Student: The target is a DNA-directed DNA polymerase from candidate phyla bacteria, possibly just one domain of it: MIYIVHGDDISKSRILIQNQQKKLNIESRIEIDITNVTPEEIYEKSHSNDLFNNPPFMVLNITSAGKTNMDKYIEMLEKAPIATTIIILSGKSLPQTNIFIKNAERLKARINANEMVPQSNIFAFVDAVFYRQREKAYSELSKLLKDQVSSFEILSMFFYGLRTLSSAKFSSASFSKLHNFVKRKALSQANLFTENQIKEIFEELRIIDMKSKLSEISEELLIPMAIEKVLNS

The starting binder is a nanobody: QVQLVESGGGLVQAGGSLRLSCAASGSDLFVLMAGWYRQAPGKQRELVATIDDEGDDHYADSVKGRFTISRDNAKNTVYLQMNSLKPEDTAVYYCRHLIENFYEGLYYWGQGTQVTVSS

A model of the two together, with the target as the first chain:
Amino acid sequence: MIYIVHGDDISKSRILIQNQQKKLNIESRIEIDITNVTPEEIYEKSHSNDLFNNPPFMVLNITSAGKTNMDKYIEMLEKAPIATTIIILSGKSLPQTNIFIKNAERLKARINANEMVPQSNIFAFVDAVFYRQREKAYSELSKLLKDQVSSFEILSMFFYGLRTLSSAKFSSASFSKLHNFVKRKALSQANLFTENQIKEIFEELRIIDMKSKLSEISEELLIPMAIEKVLNS
Amino acid sequence: QVQLVESGGGLVQAGGSLRLSCAASGSDLFVLMAGWYRQAPGKQRELVATIDDEGDDHYADSVKGRFTISRDNAKNTVYLQMNSLKPEDTAVYYCRHLIENFYEGLYYWGQGTQVTVSS
Repeated sequence: MIYIVHGDDISKSRILIQNQQKKLNIESRIEIDITNVTPEEIYEKSHSNDLFNNPPFMVLNITSAGKTNMDKYIEMLEKAPIATTIIILSGKSLPQTNIFIKNAERLKARINANEMVPQSNIFAFVDAVFYRQREKAYSELSKLLKDQVSSFEILSMFFYGLRTLSSAKFSSASFSKLHNFVKRKALSQANLFTENQIKEIFEELRIIDMKSKLSEISEELLIPMAIEKVLNS
Repeated sequence: QVQLVESGGGLVQAGGSLRLSCAASGSDLFVLMAGWYRQAPGKQRELVATIDDEGDDHYADSVKGRFTISRDNAKNTVYLQMNSLKPEDTAVYYCRHLIENFYEGLYYWGQGTQVTVSS
């Protein structure tokens, strides 16, 4: 499987690579600057399992590739086994004219862009709320507001997070269809709430949502009210 | 590679209607939330409407009762039906999607479509 991971938030790109490696339970990886390897060496390395017959996990750094002709590299990457994981990494944002981006469909590659802006993370906020981490929840809220994320978007993510942990708590059919990472997080968060608390939070958030649609709550108070309903339950 | 393409903008008389579309292209898309924003000349970008993955919608006070957001998940397309248009609705309208990719939520913006409401 080929991934193109690019953008100027290199720390976030590196975290995503580490998480993918952990998900696949692979202890080692091959990391190469593409300017220091021939197309034939990429082909060889992508087909070479380790001594325990584990498929390769490769990170190809293309940040310094410049305008070098990469046609032969694309050809060799296309031939990589499905079991081989290849991360094409750039510390720069890649334009749509970039040869790896242009050939992403041909490579069956998944693209991920990590830019320094915005600095807020709506998932980090929702997790802080449902992990009952008051200080972190308000810190992440402040970042969202600086990035001009609307109160309605934030409120919608409360319902998303609550539905997800509720599916874990009540063993709903929808829980079994979630990805394993989401399941583990939802189970961990659900353990911090009783069934009655979850039902009460749903009802209180519905009231808050209804009042916001009727313009009965100021936008400034909407999210703090929702946070405190979860934390004080 | 995710791209958002807006369409449906243009010039319309006050009291008229327009329907904006925002089509998302790419494979393995899960749109957690979609929204429409607008920016008038000399003003900050402001929220117009949002819709989540369960179809729950929210509107700015200035557009409630006149605008309707909807989504078609099969087409990865989000719509904004704008009725009873006023000159103050004149702006560039942007769509924004929160899309799950690589188990991380990423925001994507369209390039914008001009809506001009003449008096």

How does it sit on the target?

Tutor: It has no reliably modelled position. The structures here are computed, and every verdict on binding is a prediction from a modelled interface, not a measurement. Residues are numbered sequentially along each chain, without an antibody scheme.

Student: The first step changes the binder's methionine 33 to leucine, tyrosine 103 to glutamate and tyrosine 107 to phenylalanine. What happens?

Tutor: Predicted binding is stronger, and this becomes the current lead. A defined pose appears, with Leu33 in the CDR1 loop against the target's Glu153 and Ser156. In CDR3, Glu103 meets target Phe181, and Phe107 rests on target Ile122 and Val149. That greasy pair may prefer a ring without a hydroxyl, but the mutations share the credit.

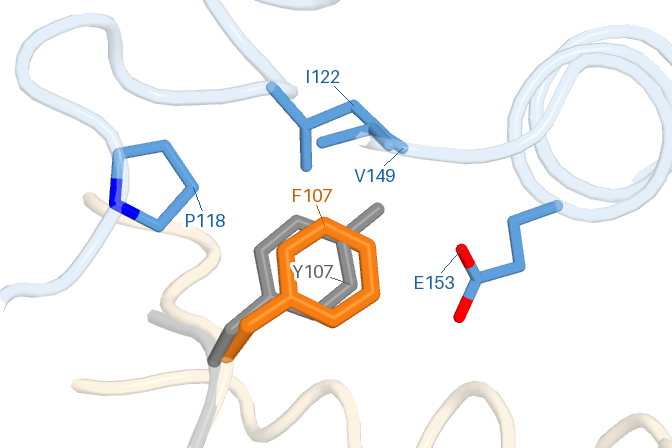
Tyrosine 107 to phenylalanine near target Ile122 and Val149, with the old side chain gray, the new one orange and target residues blue. In every panel, a dashed line is a polar contact in that particular model; the text goes by what most predictions agree on, which may be fewer bonds.

Student: What about aspartate 56 to threonine with phenylalanine 107 to isoleucine?

Tutor: That scores below the current lead, and the pose becomes uncertain. Asp56 in CDR2 forms a salt bridge with target Lys213, despite the like charge of target Asp209 nearby. Threonine gives up that charge, and isoleucine replaces a broad ring with a smaller, branched group. Either could be costly.

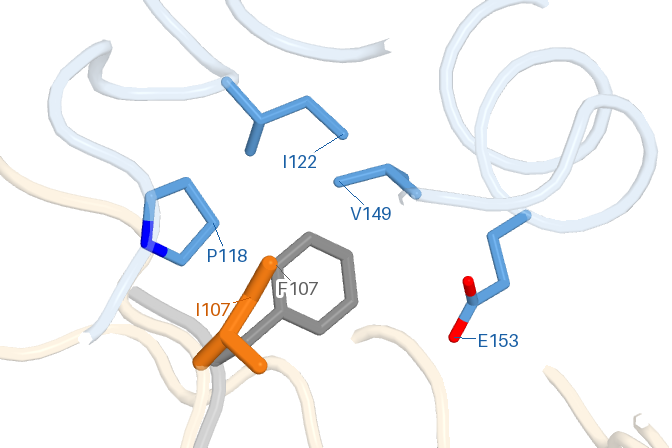
Phenylalanine 107 to isoleucine, beside target Ile122 and Val149.

Student: And glutamate 100 to glycine, glycine 105 to valine and phenylalanine 107 to glutamate?

Tutor: Predicted affinity falls sharply, with no dependable pose. In the current lead, Glu100 lies against target Phe123, and the backbone of Gly105 hydrogen-bonds to target Asn121 and Ile122. The mutations plausibly remove packing, crowd that backbone and bring a charge to the hydrophobic patch under Phe107.

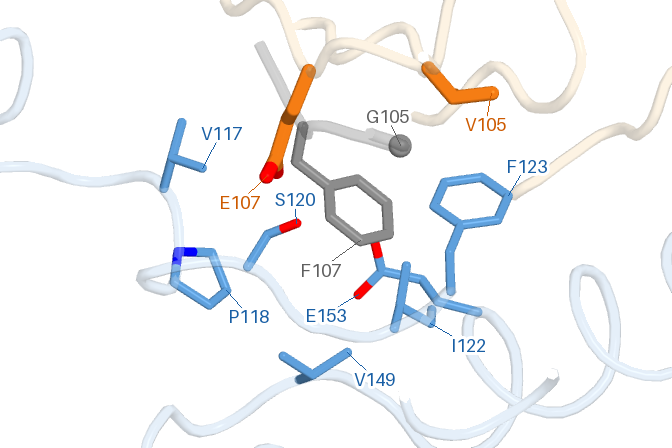
Phenylalanine 107 to glutamate and glycine 105 to valine, with target Ile122, Phe123 and Val149.

Student: What does leucine 98 to arginine do alone?

Tutor: Predicted binding is weaker. Leu98 in CDR3 nestles against the target's Ile122 and Met157, whereas the variant cannot be placed with confidence. A long, charged side chain probably suits those nonpolar neighbours poorly.

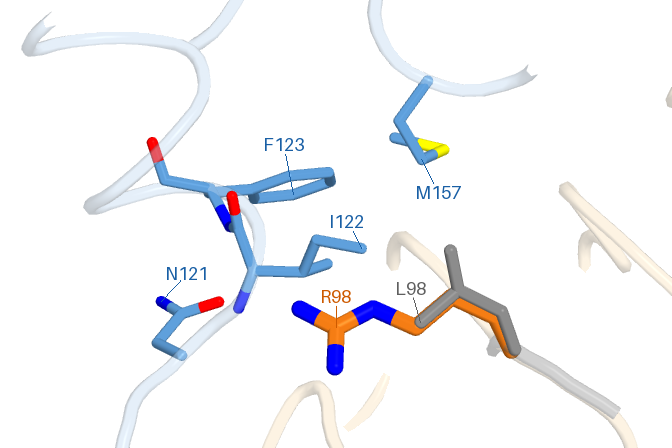
Leucine 98 to arginine, near target Ile122 and Met157.

Student: Next come leucine 32 to isoleucine, aspartate 56 to glutamate and glycine 105 to serine.

Tutor: Together they score below the current lead. Leu32 in CDR1 touches the target's Phe123 and Tyr160 rings, and isoleucine branches differently. Glutamate lengthens the partner of target Lys213, while serine adds a side chain where the backbone makes hydrogen bonds. Without a trustworthy pose, the cause stays open.

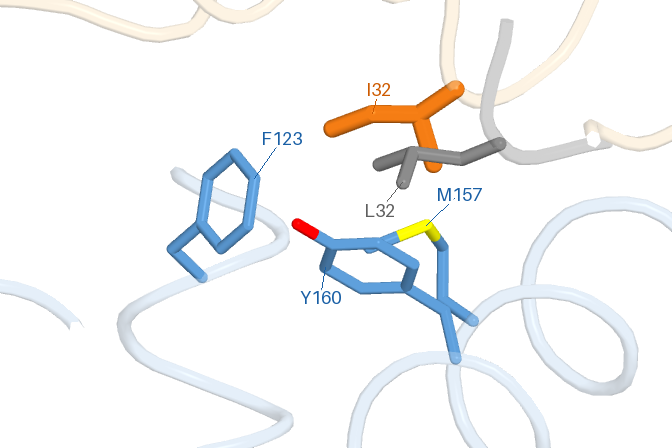
Leucine 32 to isoleucine, among target Phe123, Met157 and Tyr160.

Student: How about histidine 58 to tyrosine with glutamate 104 to leucine?

Tutor: Predicted affinity is about unchanged, so the current lead stays. The binder shifts, but both positions keep their partners: target Phe152 and Lys213 for residue 58 in CDR2, and target Asn121 for residue 104 in CDR3.

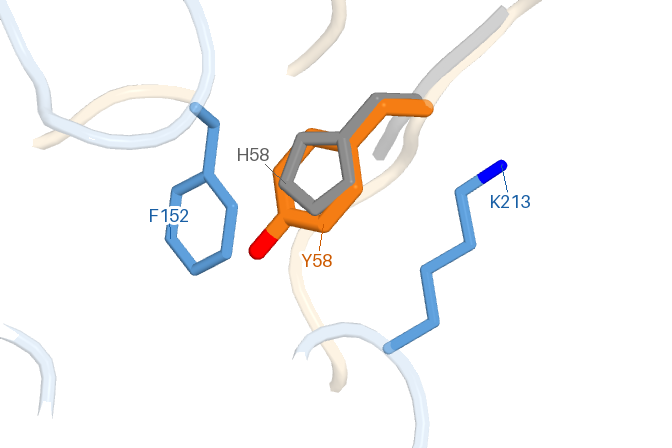
Histidine 58 to tyrosine, beside target Phe152 and Lys213.

Student: And threonine 50 to tryptophan with aspartate 56 to glutamate?

Tutor: Predicted affinity falls, and no clear pose emerges. Thr50 in CDR2 only grazes target Glu153, but that need not mean there is room for tryptophan. The longer acid could also disturb the salt bridge to target Lys213.

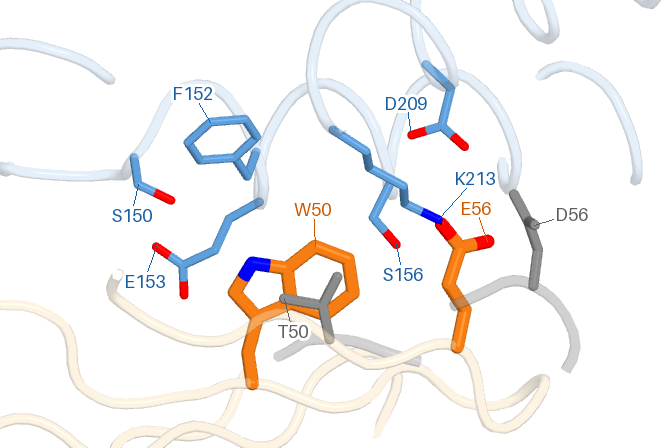
Threonine 50 to tryptophan and aspartate 56 to glutamate, with target Glu153, Asp209 and Lys213.

Student: What follows from glutamate 100 to isoleucine and glutamate 104 to serine?

Tutor: The pair scores above the current lead and is carried forward. Ile100 keeps target Phe123 and adds Tyr160, while Ser104 merely brushes target Asn121 and Phe123. Binder Phe30 and Phe102 gain packing on target Tyr160 and Phe181 respectively, though some contacts elsewhere go. A hydrophobic residue likely suits this aromatic surface better than an acid, but neither mutation is isolated.

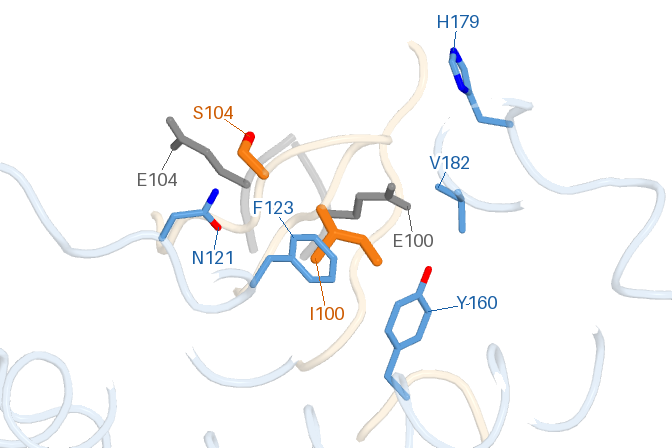
Glutamate 100 to isoleucine and glutamate 104 to serine, near target Asn121, Phe123 and Tyr160.

Student: Then phenylalanine 102 to tryptophan and glycine 105 to proline?

Tutor: Predicted binding weakens. Phe102 in CDR3 lies against target His179 and Phe181, but tryptophan finds no lasting partner in the shifted pose. Pro105 touches target Phe123 and loses glycine's hydrogen bond to target Asn121. Proline restricts the backbone and lacks an amide hydrogen, so both mutations may contribute.

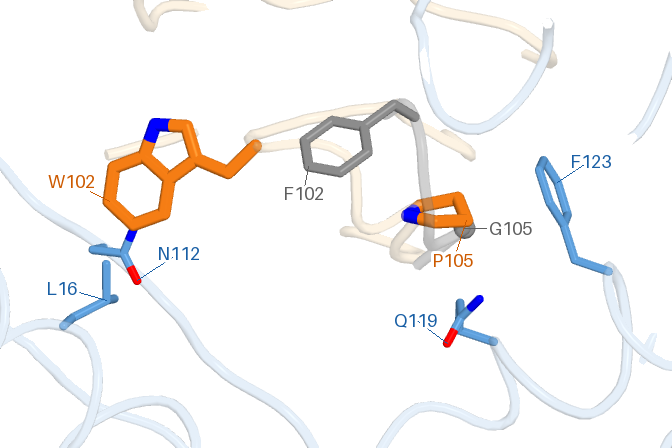
Glycine 105 to proline and phenylalanine 102 to tryptophan, with target Gln119 and Phe123.

Student: What about isoleucine 100 to methionine?

Tutor: Predicted affinity rises greatly, making this the current lead. Met100 retains the target's Phe123 and Tyr160 and also reaches its His179 and Phe181. A longer, flexible chain with polarizable sulfur seems well suited to lying among rings. The pose adjusts too, bringing binder Leu32 onto target Phe123 and binder Leu33 onto target Met157.

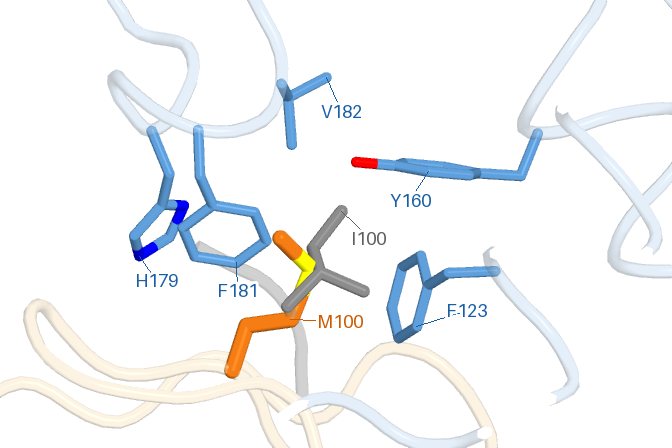
Isoleucine 100 to methionine, among target Phe123, Tyr160, His179 and Phe181.

Student: And glutamate 54 to alanine?

Tutor: It scores far below the current lead. Glu54 in CDR2 lies along target Arg163 and forms a salt bridge with it, while alanine hardly reaches it. The binder moves, and its Met100 loses target His179 and Phe181. The charge pair may therefore help position the wider interface.

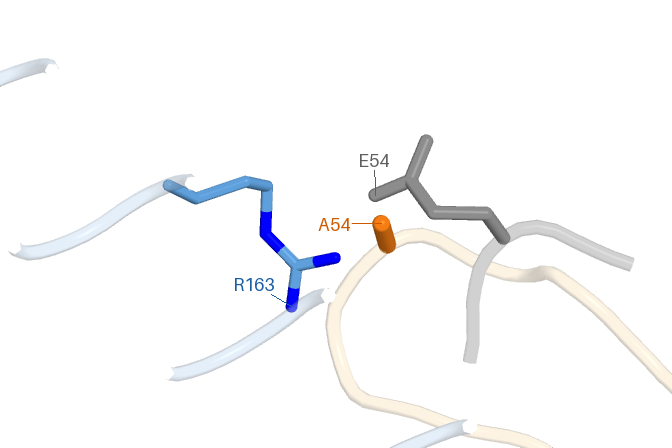
Glutamate 54 to alanine, beside target Arg163.

Student: How does histidine 58 to tyrosine fare by itself?

Tutor: Predicted binding is much weaker. In this lead, His58 hydrogen-bonds to target Asp209 as well as touching target Phe152 and Lys213. Tyrosine keeps only Phe152, and the pose shifts. When this mutation came with Leu104, there was no such bond to lose and the Lys213 contact survived, so its cost apparently depends on the surrounding design.

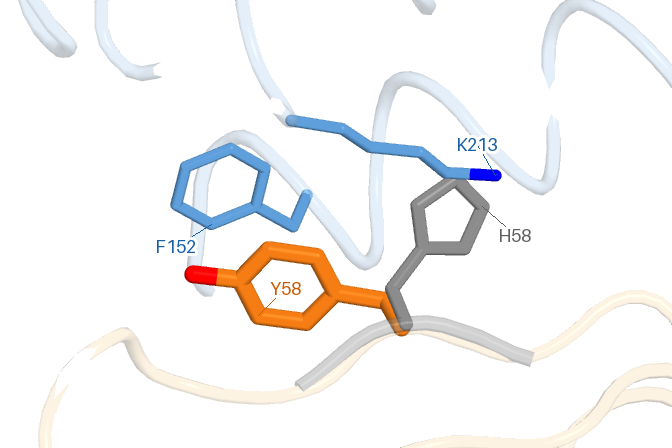
Histidine 58 to tyrosine, with target Phe152 and Lys213.

Student: What about its neighbour, tyrosine 59 to leucine?

Tutor: Predicted affinity drops steeply. Tyr59 only skims target Phe152, and leucine makes no consistent contact, so direct contacts do not explain a loss this large. The ring may support CDR2's shape, but that is conjecture.

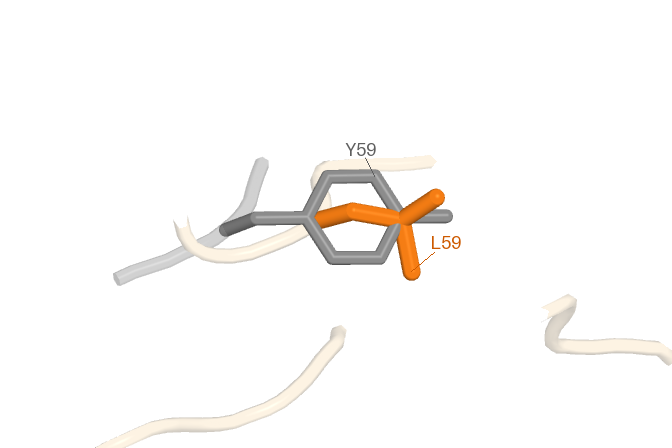
Tyrosine 59 to leucine, with no target residue close enough to draw.

Student: And leucine 98 to valine?

Tutor: This scores above the current lead and replaces it. Valine keeps target Met157 but lets go of Phe123. As the binder resettles, its Asp52 gains a salt bridge to target Arg163 and its Asp57 backbone bonds to target Lys213, while His58 loses target Asp209 and Lys213. A smaller side chain that remains nonpolar may permit a better overall fit.

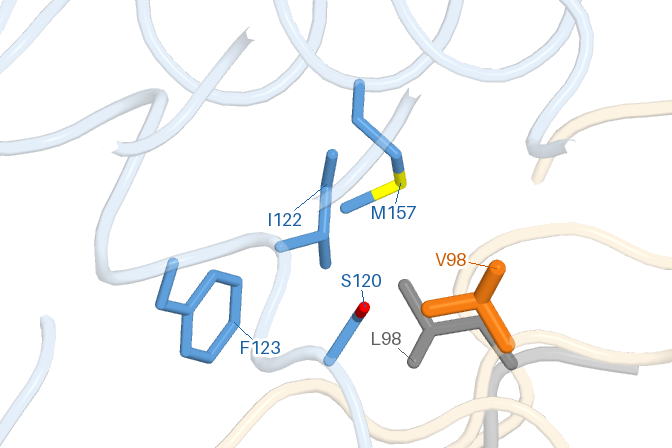
Leucine 98 to valine, near target Ile122, Phe123 and Met157.

Student: What does glycine 105 to threonine do?

Tutor: Predicted binding becomes far weaker. Threonine touches target Phe123, but glycine's backbone hydrogen bonds to target Asn121 and Ile122 disappear, and binder Met100 loses Phe123 as the pose moves. This single mutation suggests that a side chain here obstructs the close approach of the backbones, consistent with the steps containing valine, serine and proline.

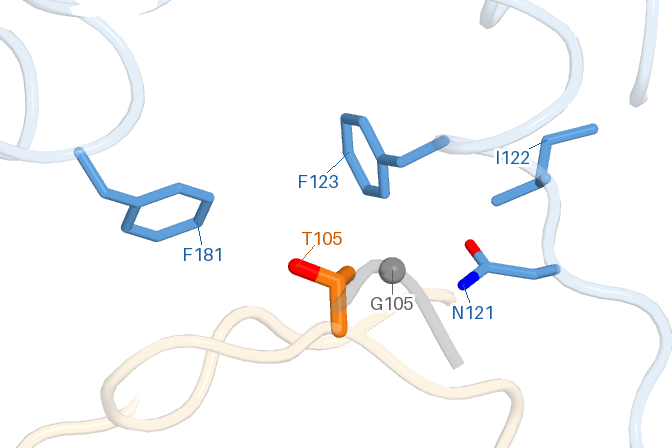
Glycine 105 to threonine, beside target Asn121, Ile122 and Phe123.

Student: And aspartate 57 to threonine?

Tutor: It scores about level with the current lead and is not kept. Asp57 in CDR2 makes a backbone hydrogen bond to target Lys213, which threonine touches only lightly. Neither that bond nor the charge appears decisive.

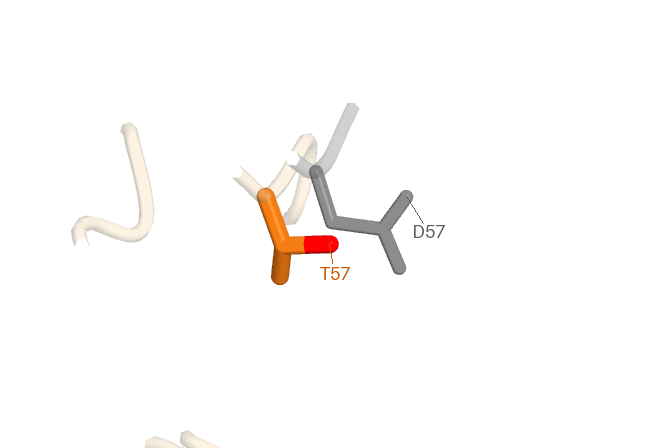
Aspartate 57 to threonine, with no target residue near enough to show.

Student: Which design comes out best overall?

Tutor: The lead that gained Val98, whose predicted binding is far stronger than the starting design's: QVQLVESGGGLVQAGGSLRLSCAASGSDLFVLLAGWYRQAPGKQRELVATIDDEGDDHYADSVKGRFTISRDNAKNTVYLQMNSLKPEDTAVYYCRHVIMNFESGLFYWGQGTQVTVSS

It carries Leu33, Val98, Met100, Glu103, Ser104 and Phe107, and its interface is modelled with confidence.

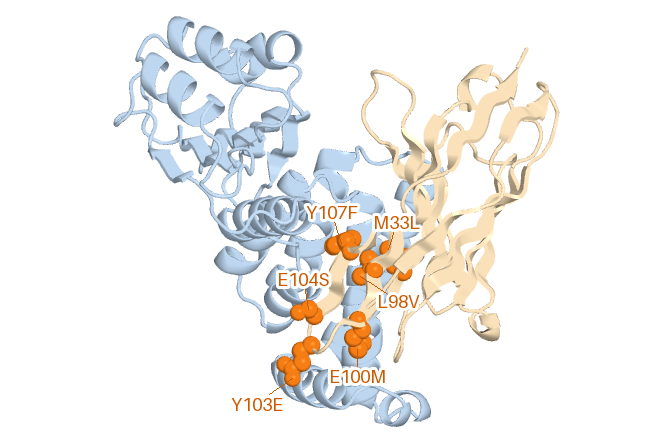
The final complex, with the target pale blue, the binder pale orange and side chains that differ from the start as orange spheres.

Student: So what does this target want from a binder?

Tutor: The predictions favor a hydrophobic centre. Binder Leu32 covers target Phe123, Met157 and Tyr160, compact Val98 meets target Met157, and flexible Met100 spans target Phe123, His179 and Phe181. Alongside, they favor an aromatic Phe107 against target Ile122, Leu144 and Val149, and glycine at 105, whose backbone bonds to target Asn121 and Ile122.

Around that centre they favor complementary charges. Binder Asp52 and Asp53 form salt bridges with target Arg163, with Glu54 packed against it. Binder Asp56 pairs with target Lys213, Arg96 with target Glu153, and Glu103 with target Arg184, though no step isolates these three pairs. Binder His58, on target Phe152, and Tyr59 beside it are best retained.

The predictions argue against a side chain at 105, arginine at 98 and trimming Glu54 to alanine. Less certainly, because those mutations come in groups, they also discourage replacing Asp56 or removing the ring at 107.